# A nanobody against a UPF0033 domain

Our starting design is a nanobody that lies across two helical stretches of its target, a UPF0033 domain-containing protein from Actinomycetota. Every structure and binding effect we look at is computed, and nothing has been measured.

Here is the target: MATELDCRGKRCPLPIIELSKKIKESELGQEVLLLSDDPATAADLTAWARMTGNEFKVISTDNFLITKSN

And here is the starting nanobody: QVQLQESGGGLVQAGGSLRLSCATSTHLSGGYAIAWFRQAPGKEREFVAVLYFGIDIADYANSVKNRFTISRDNAKNTVYLQMNSLKPEDTAVYYCAARYGFSADHPPGTFDNWGQGTQVTVSS

Predicted complex (target, then binder):
Amino acid sequence: MATELDCRGKRCPLPIIELSKKIKESELGQEVLLLSDDPATAADLTAWARMTGNEFKVISTDNFLITKSN
Amino acid sequence: QVQLQESGGGLVQAGGSLRLSCATSTHLSGGYAIAWFRQAPGKEREFVAVLYFGIDIADYANSVKNRFTISRDNAKNTVYLQMNSLKPEDTAVYYCAARYGFSADHPPGTFDNWGQGTQVTVSS
Repeated sequence: MATELDCRGKRCPLPIIELSKKIKESELGQEVLLLSDDPATAADLTAWARMTGNEFKVISTDNFLITKSN
Repeated sequence: QVQLQESGGGLVQAGGSLRLSCATSTHLSGGYAIAWFRQAPGKEREFVAVLYFGIDIADYANSVKNRFTISRDNAKNTVYLQMNSLKPEDTAVYYCAARYGFSADHPPGTFDNWGQGTQVTVSS
């Protein structure tokens, strides 16, 4: 169902760059579980989602569920 | 540190077009962004456009949206600002600036390296 993208140990903006590539390859409605432990991840995701028209949820610490909405 | 050089400014009549270039001294990785800012006499430097390299997303100030286009030629280490339908209020010194990382609102203080600027003058 959700594809896992493990970016733990990577520093921002690298997790967002990898996420963006994965989402461009994905079909609408597909979900990606991003694992990222950089403290800036939530702020970067908020900006990225706004600029691209995609959505995310914080599932737990370091776990973010992205849904391709655009 | 990366060095930035603008070119392509000049005098143009209202309704005309110019293309500005921002050459970088080295290749910039996907973590970088290049932005254009402009400053008219007596005013603060204002955001114009930005290109985030690794996510391939451009953003624009509302005042230039649909008239200006930012793009990149990786082979030449150059970012361009195509300015169409120019208006006298576009008259300013245009600066390119580089940053590493990502931001939603592009404040000038987050950009670490700046070019020296190129003058754009739009006459009526």

We number sequentially along each chain, without an antibody numbering scheme. In the binder's CDR2, Ile55 rests on the target's Ile16, Ile17 and Ser20 and makes a backbone hydrogen bond to Lys24, while Ile57 lies against the target's Met51 and Thr52. In CDR3, Tyr100 meets the target's Pro13, Phe102 nestles among Asp44, Ala47, Trp48 and Met51, and Ala104 sits on Ala47.

All mutations are in the binder. Each variant is built on, and compared with, the best design so far, which we call the working design.

## The CDR2 and CDR3 loops

We begin with D56Y, which is predicted to be a weaker binder of the target. Asp56, in CDR2, only grazes the target's Lys24, and tyrosine finds no lasting contact. Perhaps a negative charge near that lysine helps even without a salt bridge. We keep the aspartate.

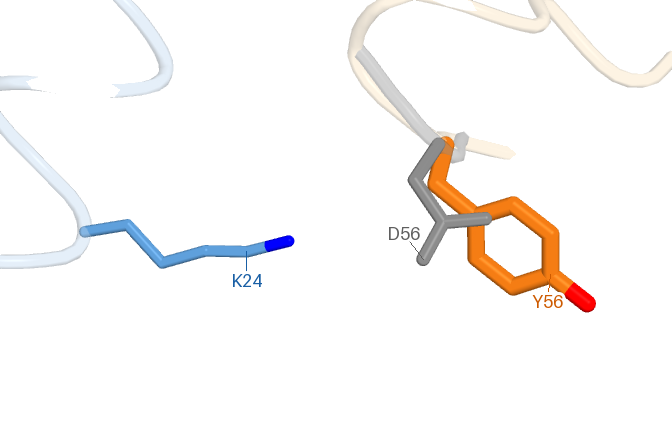
D56Y near the target's Lys24, with the old side chain in gray, the new one in orange and target residues in blue. Dashes in these pictures mark polar contacts in a single prediction; the description keeps to bonds found in a majority of the models.

Now take Y52F and F53L together, both in CDR2. The computed verdict on binding: improved. The binder's Tyr52 only brushes the target's Met51, whereas phenylalanine settles against it, a natural pairing of nonpolar groups. Position 53 has no stable contact either way. Elsewhere, Phe102 picks up the target's Ile16, and Ala104 eases off Ala47. We cannot divide the credit, and both mutations enter the working design.

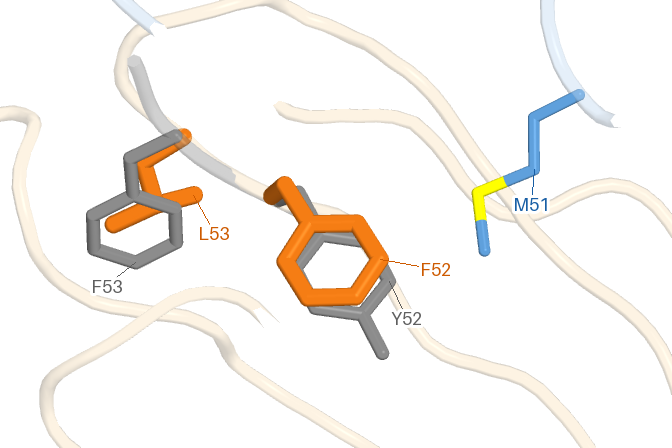
Y52F and F53L, shown with the target's Met51.

A104F, placed in CDR3 of this design, shifts predicted binding very unfavorably. Alanine lightly touches the target's Ala47 and Arg50, and phenylalanine presses against both, plus Thr46. But Ile57 loses the target's Thr52, and the binder's Asp59 loses Met51. The ring may be propping the surfaces apart, so alanine stays.

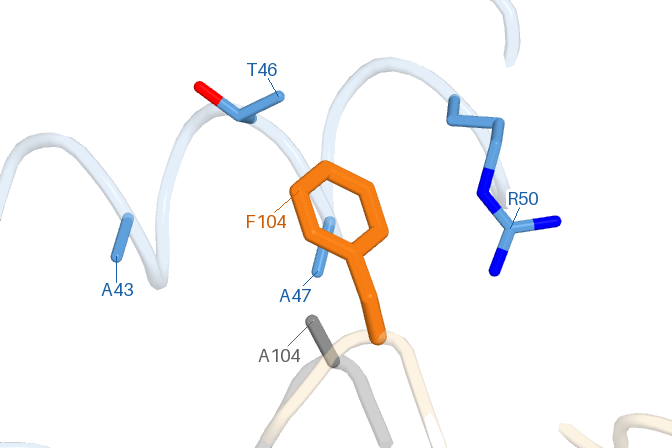
A104F beside the target's Ala43, Thr46, Ala47 and Arg50.

## Along the helix bearing Ile17

As a variant of the working design, G30D is a stronger predicted binder. Gly30, in CDR1, hardly reaches the target's Ile17, while aspartate forms a salt bridge with Lys21. That pairing of opposite charges probably explains the gain, and we carry Asp30 forward.

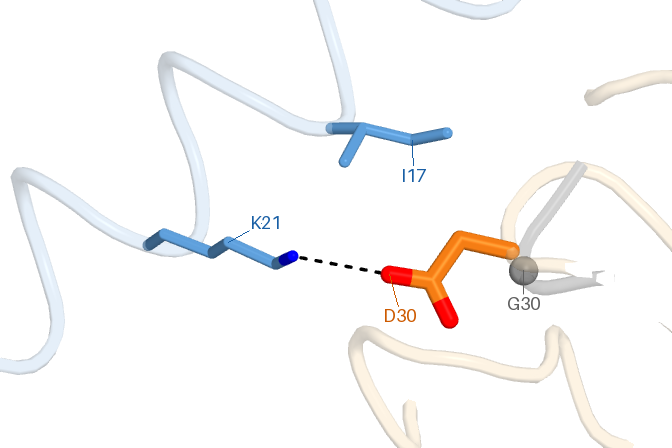
G30D with the target's Ile17 and Lys21.

For D56S, the verdict is that modelled binding worsens. Serine skims the target's Lys24 just as aspartate does, so the contacts don't explain it. Tyrosine and serine both remove the negative charge, however, which suggests that the charge matters. Asp56 remains.

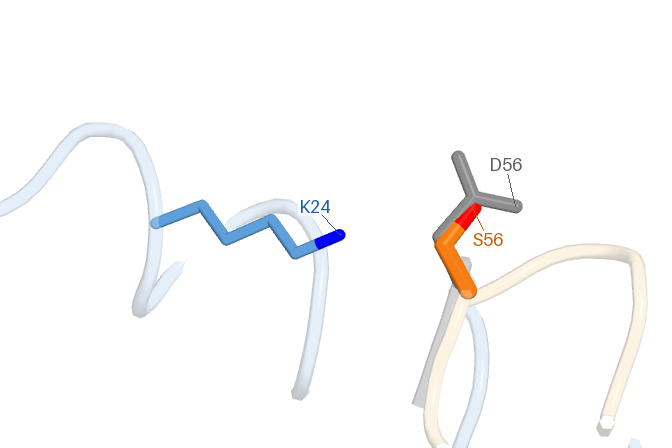
D56S next to the target's Lys24.

Putting G31L in CDR1 and I55Y in CDR2 moves predicted binding sharply in the unfavorable direction. Beforehand, Gly31 sits lightly by the target's Pro13 and Ile17, and Ile55 lies on Ile17 and Ser20 with its backbone bond to Lys24. Afterward, there is no reliable binding arrangement to inspect. Either larger side chain could crowd the helix, and we take neither.

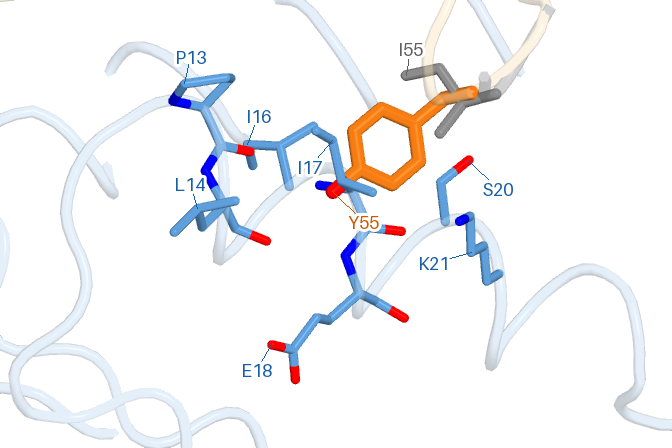
I55Y, with the variant laid onto the earlier design's pose, near target residues including Ile16, Ile17, Ser20 and Lys21.

## The nonpolar surfaces and their rim

The F102K variant is expected to be a far weaker binder. Phe102 spans both helical stretches, touching the target's Ile16, Asp44, Ala47, Trp48 and Met51. With lysine, the binder cannot be placed with confidence. Despite the nearby Asp44, this mostly nonpolar site probably suits a ring better than a charge. We keep phenylalanine.

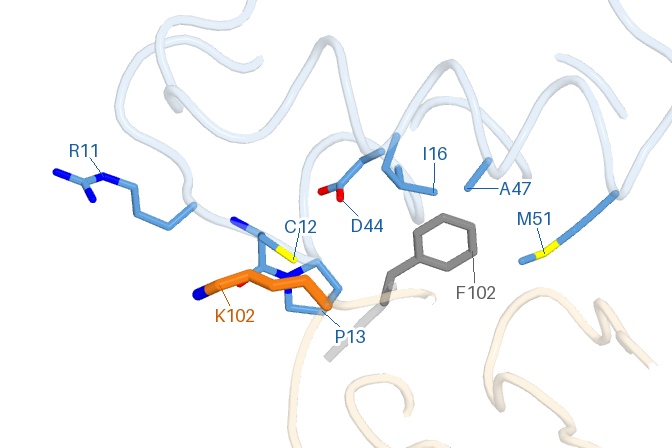
F102K, with the variant laid onto the earlier design's pose, among target residues including Pro13, Ile16, Asp44, Ala47 and Met51.

Next come G31A and I55L, and predicted binding is much worse. These are modest changes: an added methyl group near the target's Pro13 and Ile17, and a shifted branch point over Ile17 and Ser20. Yet the docking again becomes uncertain. The fit may be tight here, though we can't say at which position, and we leave both alone.

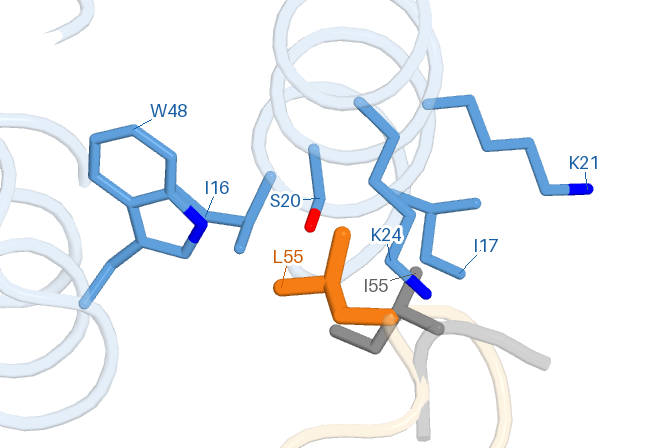
I55L, with the variant laid onto the earlier design's pose, beside target residues including Ile16, Ile17, Ser20 and Lys24.

A104G, introduced into the working design, shifts computed binding favorably. Alanine and glycine both just graze the target's Ala47, Arg50 and Met51, so the contacts offer no explanation. Remembering phenylalanine here, we might infer that less bulk, or a freer backbone, lets CDR3 settle. Gly104 joins the working design.

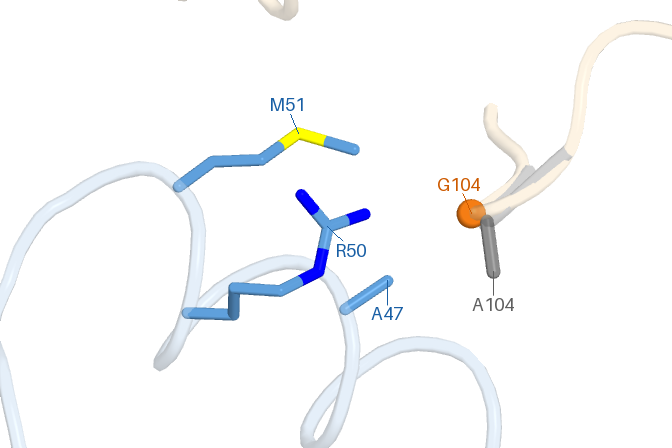
A104G alongside the target's Ala47, Arg50 and Met51.

A variant with both D30P and Y100D is predicted to bind far more weakly, and it has no dependable placement on the target. Proline cannot make Asp30's salt bridge with the target's Lys21, and aspartate puts a charge where Tyr100's ring lies against Pro13. Either could be costly, and neither is kept.

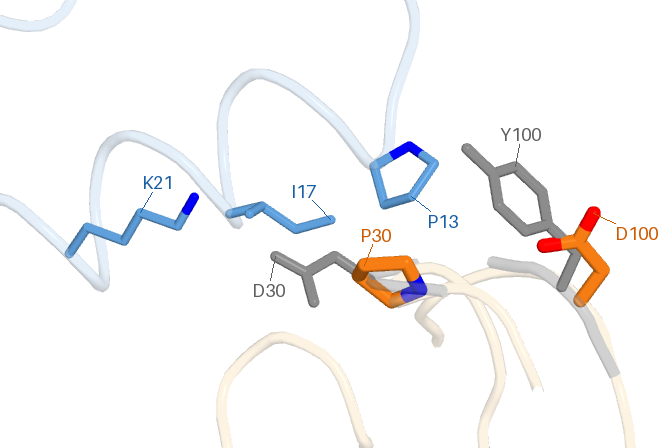
D30P and Y100D with the target's Pro13, Ile17 and Lys21.

What about F52Y with G104A, restoring two starting residues? The modelled verdict: binding worsens. Tyrosine still lies against the target's Met51, as phenylalanine does, and alanine brushes Ala47 and Arg50 but no longer Met51. Undoing A104G might be enough to explain this, so we learn little about the binder's position 52. Phe52 and Gly104 stay.

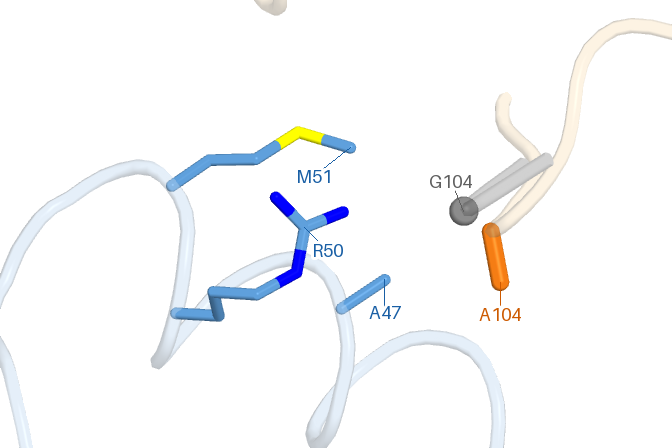
G104A near the target's Ala47, Arg50 and Met51.

Y100M, on its own, shifts predicted binding strongly for the worse. Tyrosine rests on the target's Pro13, while methionine holds no consistent contact. Aromatic rings often stack well on proline, and a flexible chain seems a poor substitute even when it is nonpolar. We retain Tyr100.

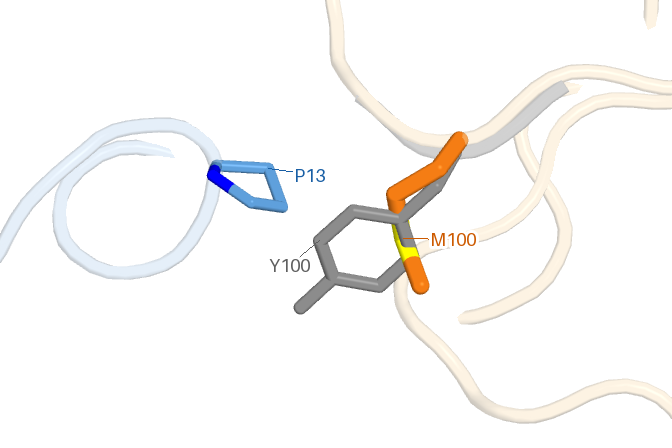
Y100M beside the target's Pro13.

Combining D30E with F102Q gives a much weaker binder in the prediction. Glutamate preserves the salt bridge to the target's Lys21 and adds contact with Ile17. Glutamine keeps Ile16 and hydrogen-bonds to the backbone of Asp44, but gives up phenylalanine's packing against Pro13, Ala47, Trp48 and Met51. That loss is the likelier cause, although glutamate is never tested alone. Both mutations are set aside.

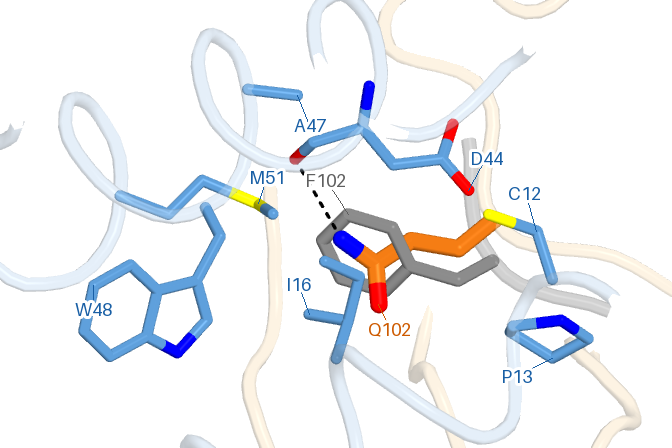
F102Q among target residues including Pro13, Ile16, Asp44, Ala47, Trp48 and Met51.

With F102N, the computed verdict is that binding worsens greatly. Phenylalanine's broad contact, from the target's Pro13 to Met51, gives way to a complex too uncertain to read. Asparagine is short and polar, and presumably cannot cover this nonpolar surface. Phe102 stays.

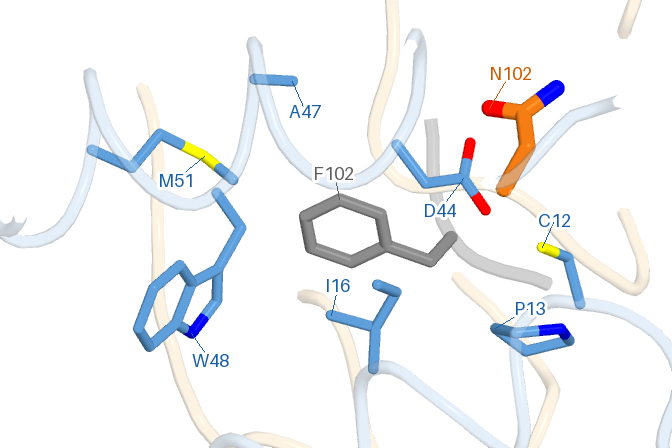
F102N with target residues including Pro13, Ile16, Asp44, Trp48 and Met51.

## Around the target's Arg50 and Met51

D59T, placed in CDR2, shifts expected binding heavily in the unfavorable direction. Asp59 forms a salt bridge with the target's Arg50 and leans on Met51, and threonine keeps only the latter. Ile57 also loses the target's Thr52, and Phe102 loses Ile16. The charge pair may therefore help position the whole binder, and we keep Asp59.

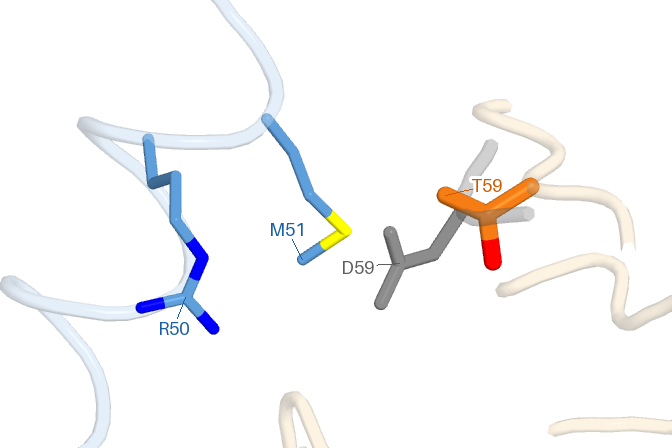
D59T facing the target's Arg50 and Met51.

As a variant of the working design, H106Q is predicted to bind about equally well. His106, in CDR3, only just reaches the target's Met51, and glutamine makes no persistent contact. That light touch apparently contributes little. With no clear gain, histidine remains.

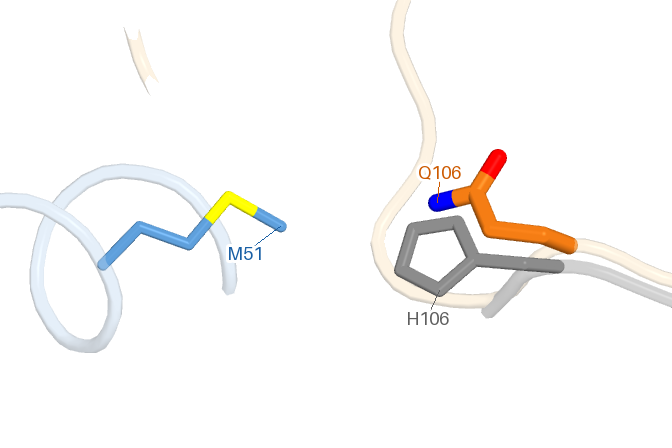
H106Q near the target's Met51.

For G54L together with F102Y, the verdict is far worse predicted binding, with no trustworthy docking. Leucine adds bulk in CDR2, where Gly54 passes close to the target's Lys21. Tyrosine adds a hydroxyl to the ring that sits among Pro13, Ile16, Trp48 and Met51. Either may fit poorly, so we cannot blame the hydroxyl alone. Neither is carried forward.

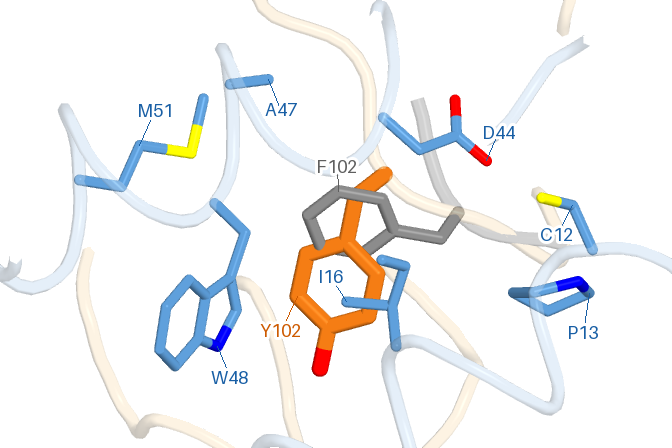
F102Y among target residues including Pro13, Ile16, Ala47, Trp48 and Met51.

## What this target wants

The best design overall carries G30D, Y52F, F53L and A104G. It is predicted to bind far better than the start, and its interface is modelled with confidence.

Here is its sequence: QVQLQESGGGLVQAGGSLRLSCATSTHLSDGYAIAWFRQAPGKEREFVAVLFLGIDIADYANSVKNRFTISRDNAKNTVYLQMNSLKPEDTAVYYCAARYGFSGDHPPGTFDNWGQGTQVTVSS

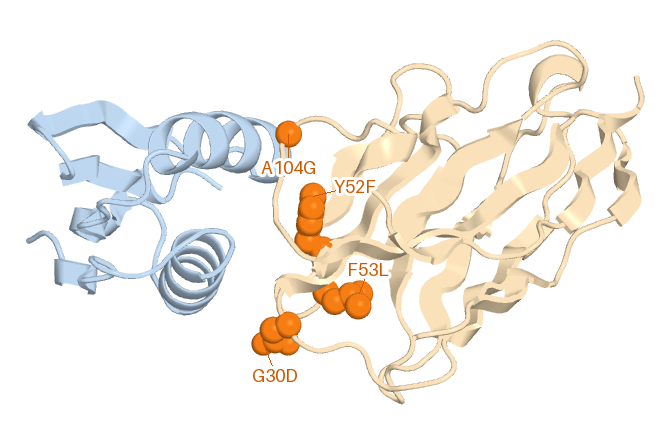
The whole final complex, with the target in pale blue, the binder in pale orange and side chains that differ from the start as orange spheres.

The predictions favor a nonpolar center with aromatic rings. The binder's Phe102 covers the surface formed by the target's Pro13, Ile16, Asp44, Ala47, Trp48 and Met51, and Tyr100 rests on Pro13. From CDR2, Ile55 lies on the target's Ile17 and Ser20, Ile57 on Met51 and Thr52, and Phe52 on Met51, though the separate contributions of these three are untested.

Around that center, the predictions favor acidic side chains facing the target's basic ones: Asp30 with Lys21, Asp59 with Arg50 and, more loosely, Asp56 near Lys24. At the binder's position 104, they favor glycine.

They disfavor polar or charged replacements for Phe102, losing the ring at 100, neutralizing Asp56 or Asp59, and adding bulk at 104. They also suggest caution at the binder's Gly31, Gly54 and Ile55, although we only see those changed in paired mutations.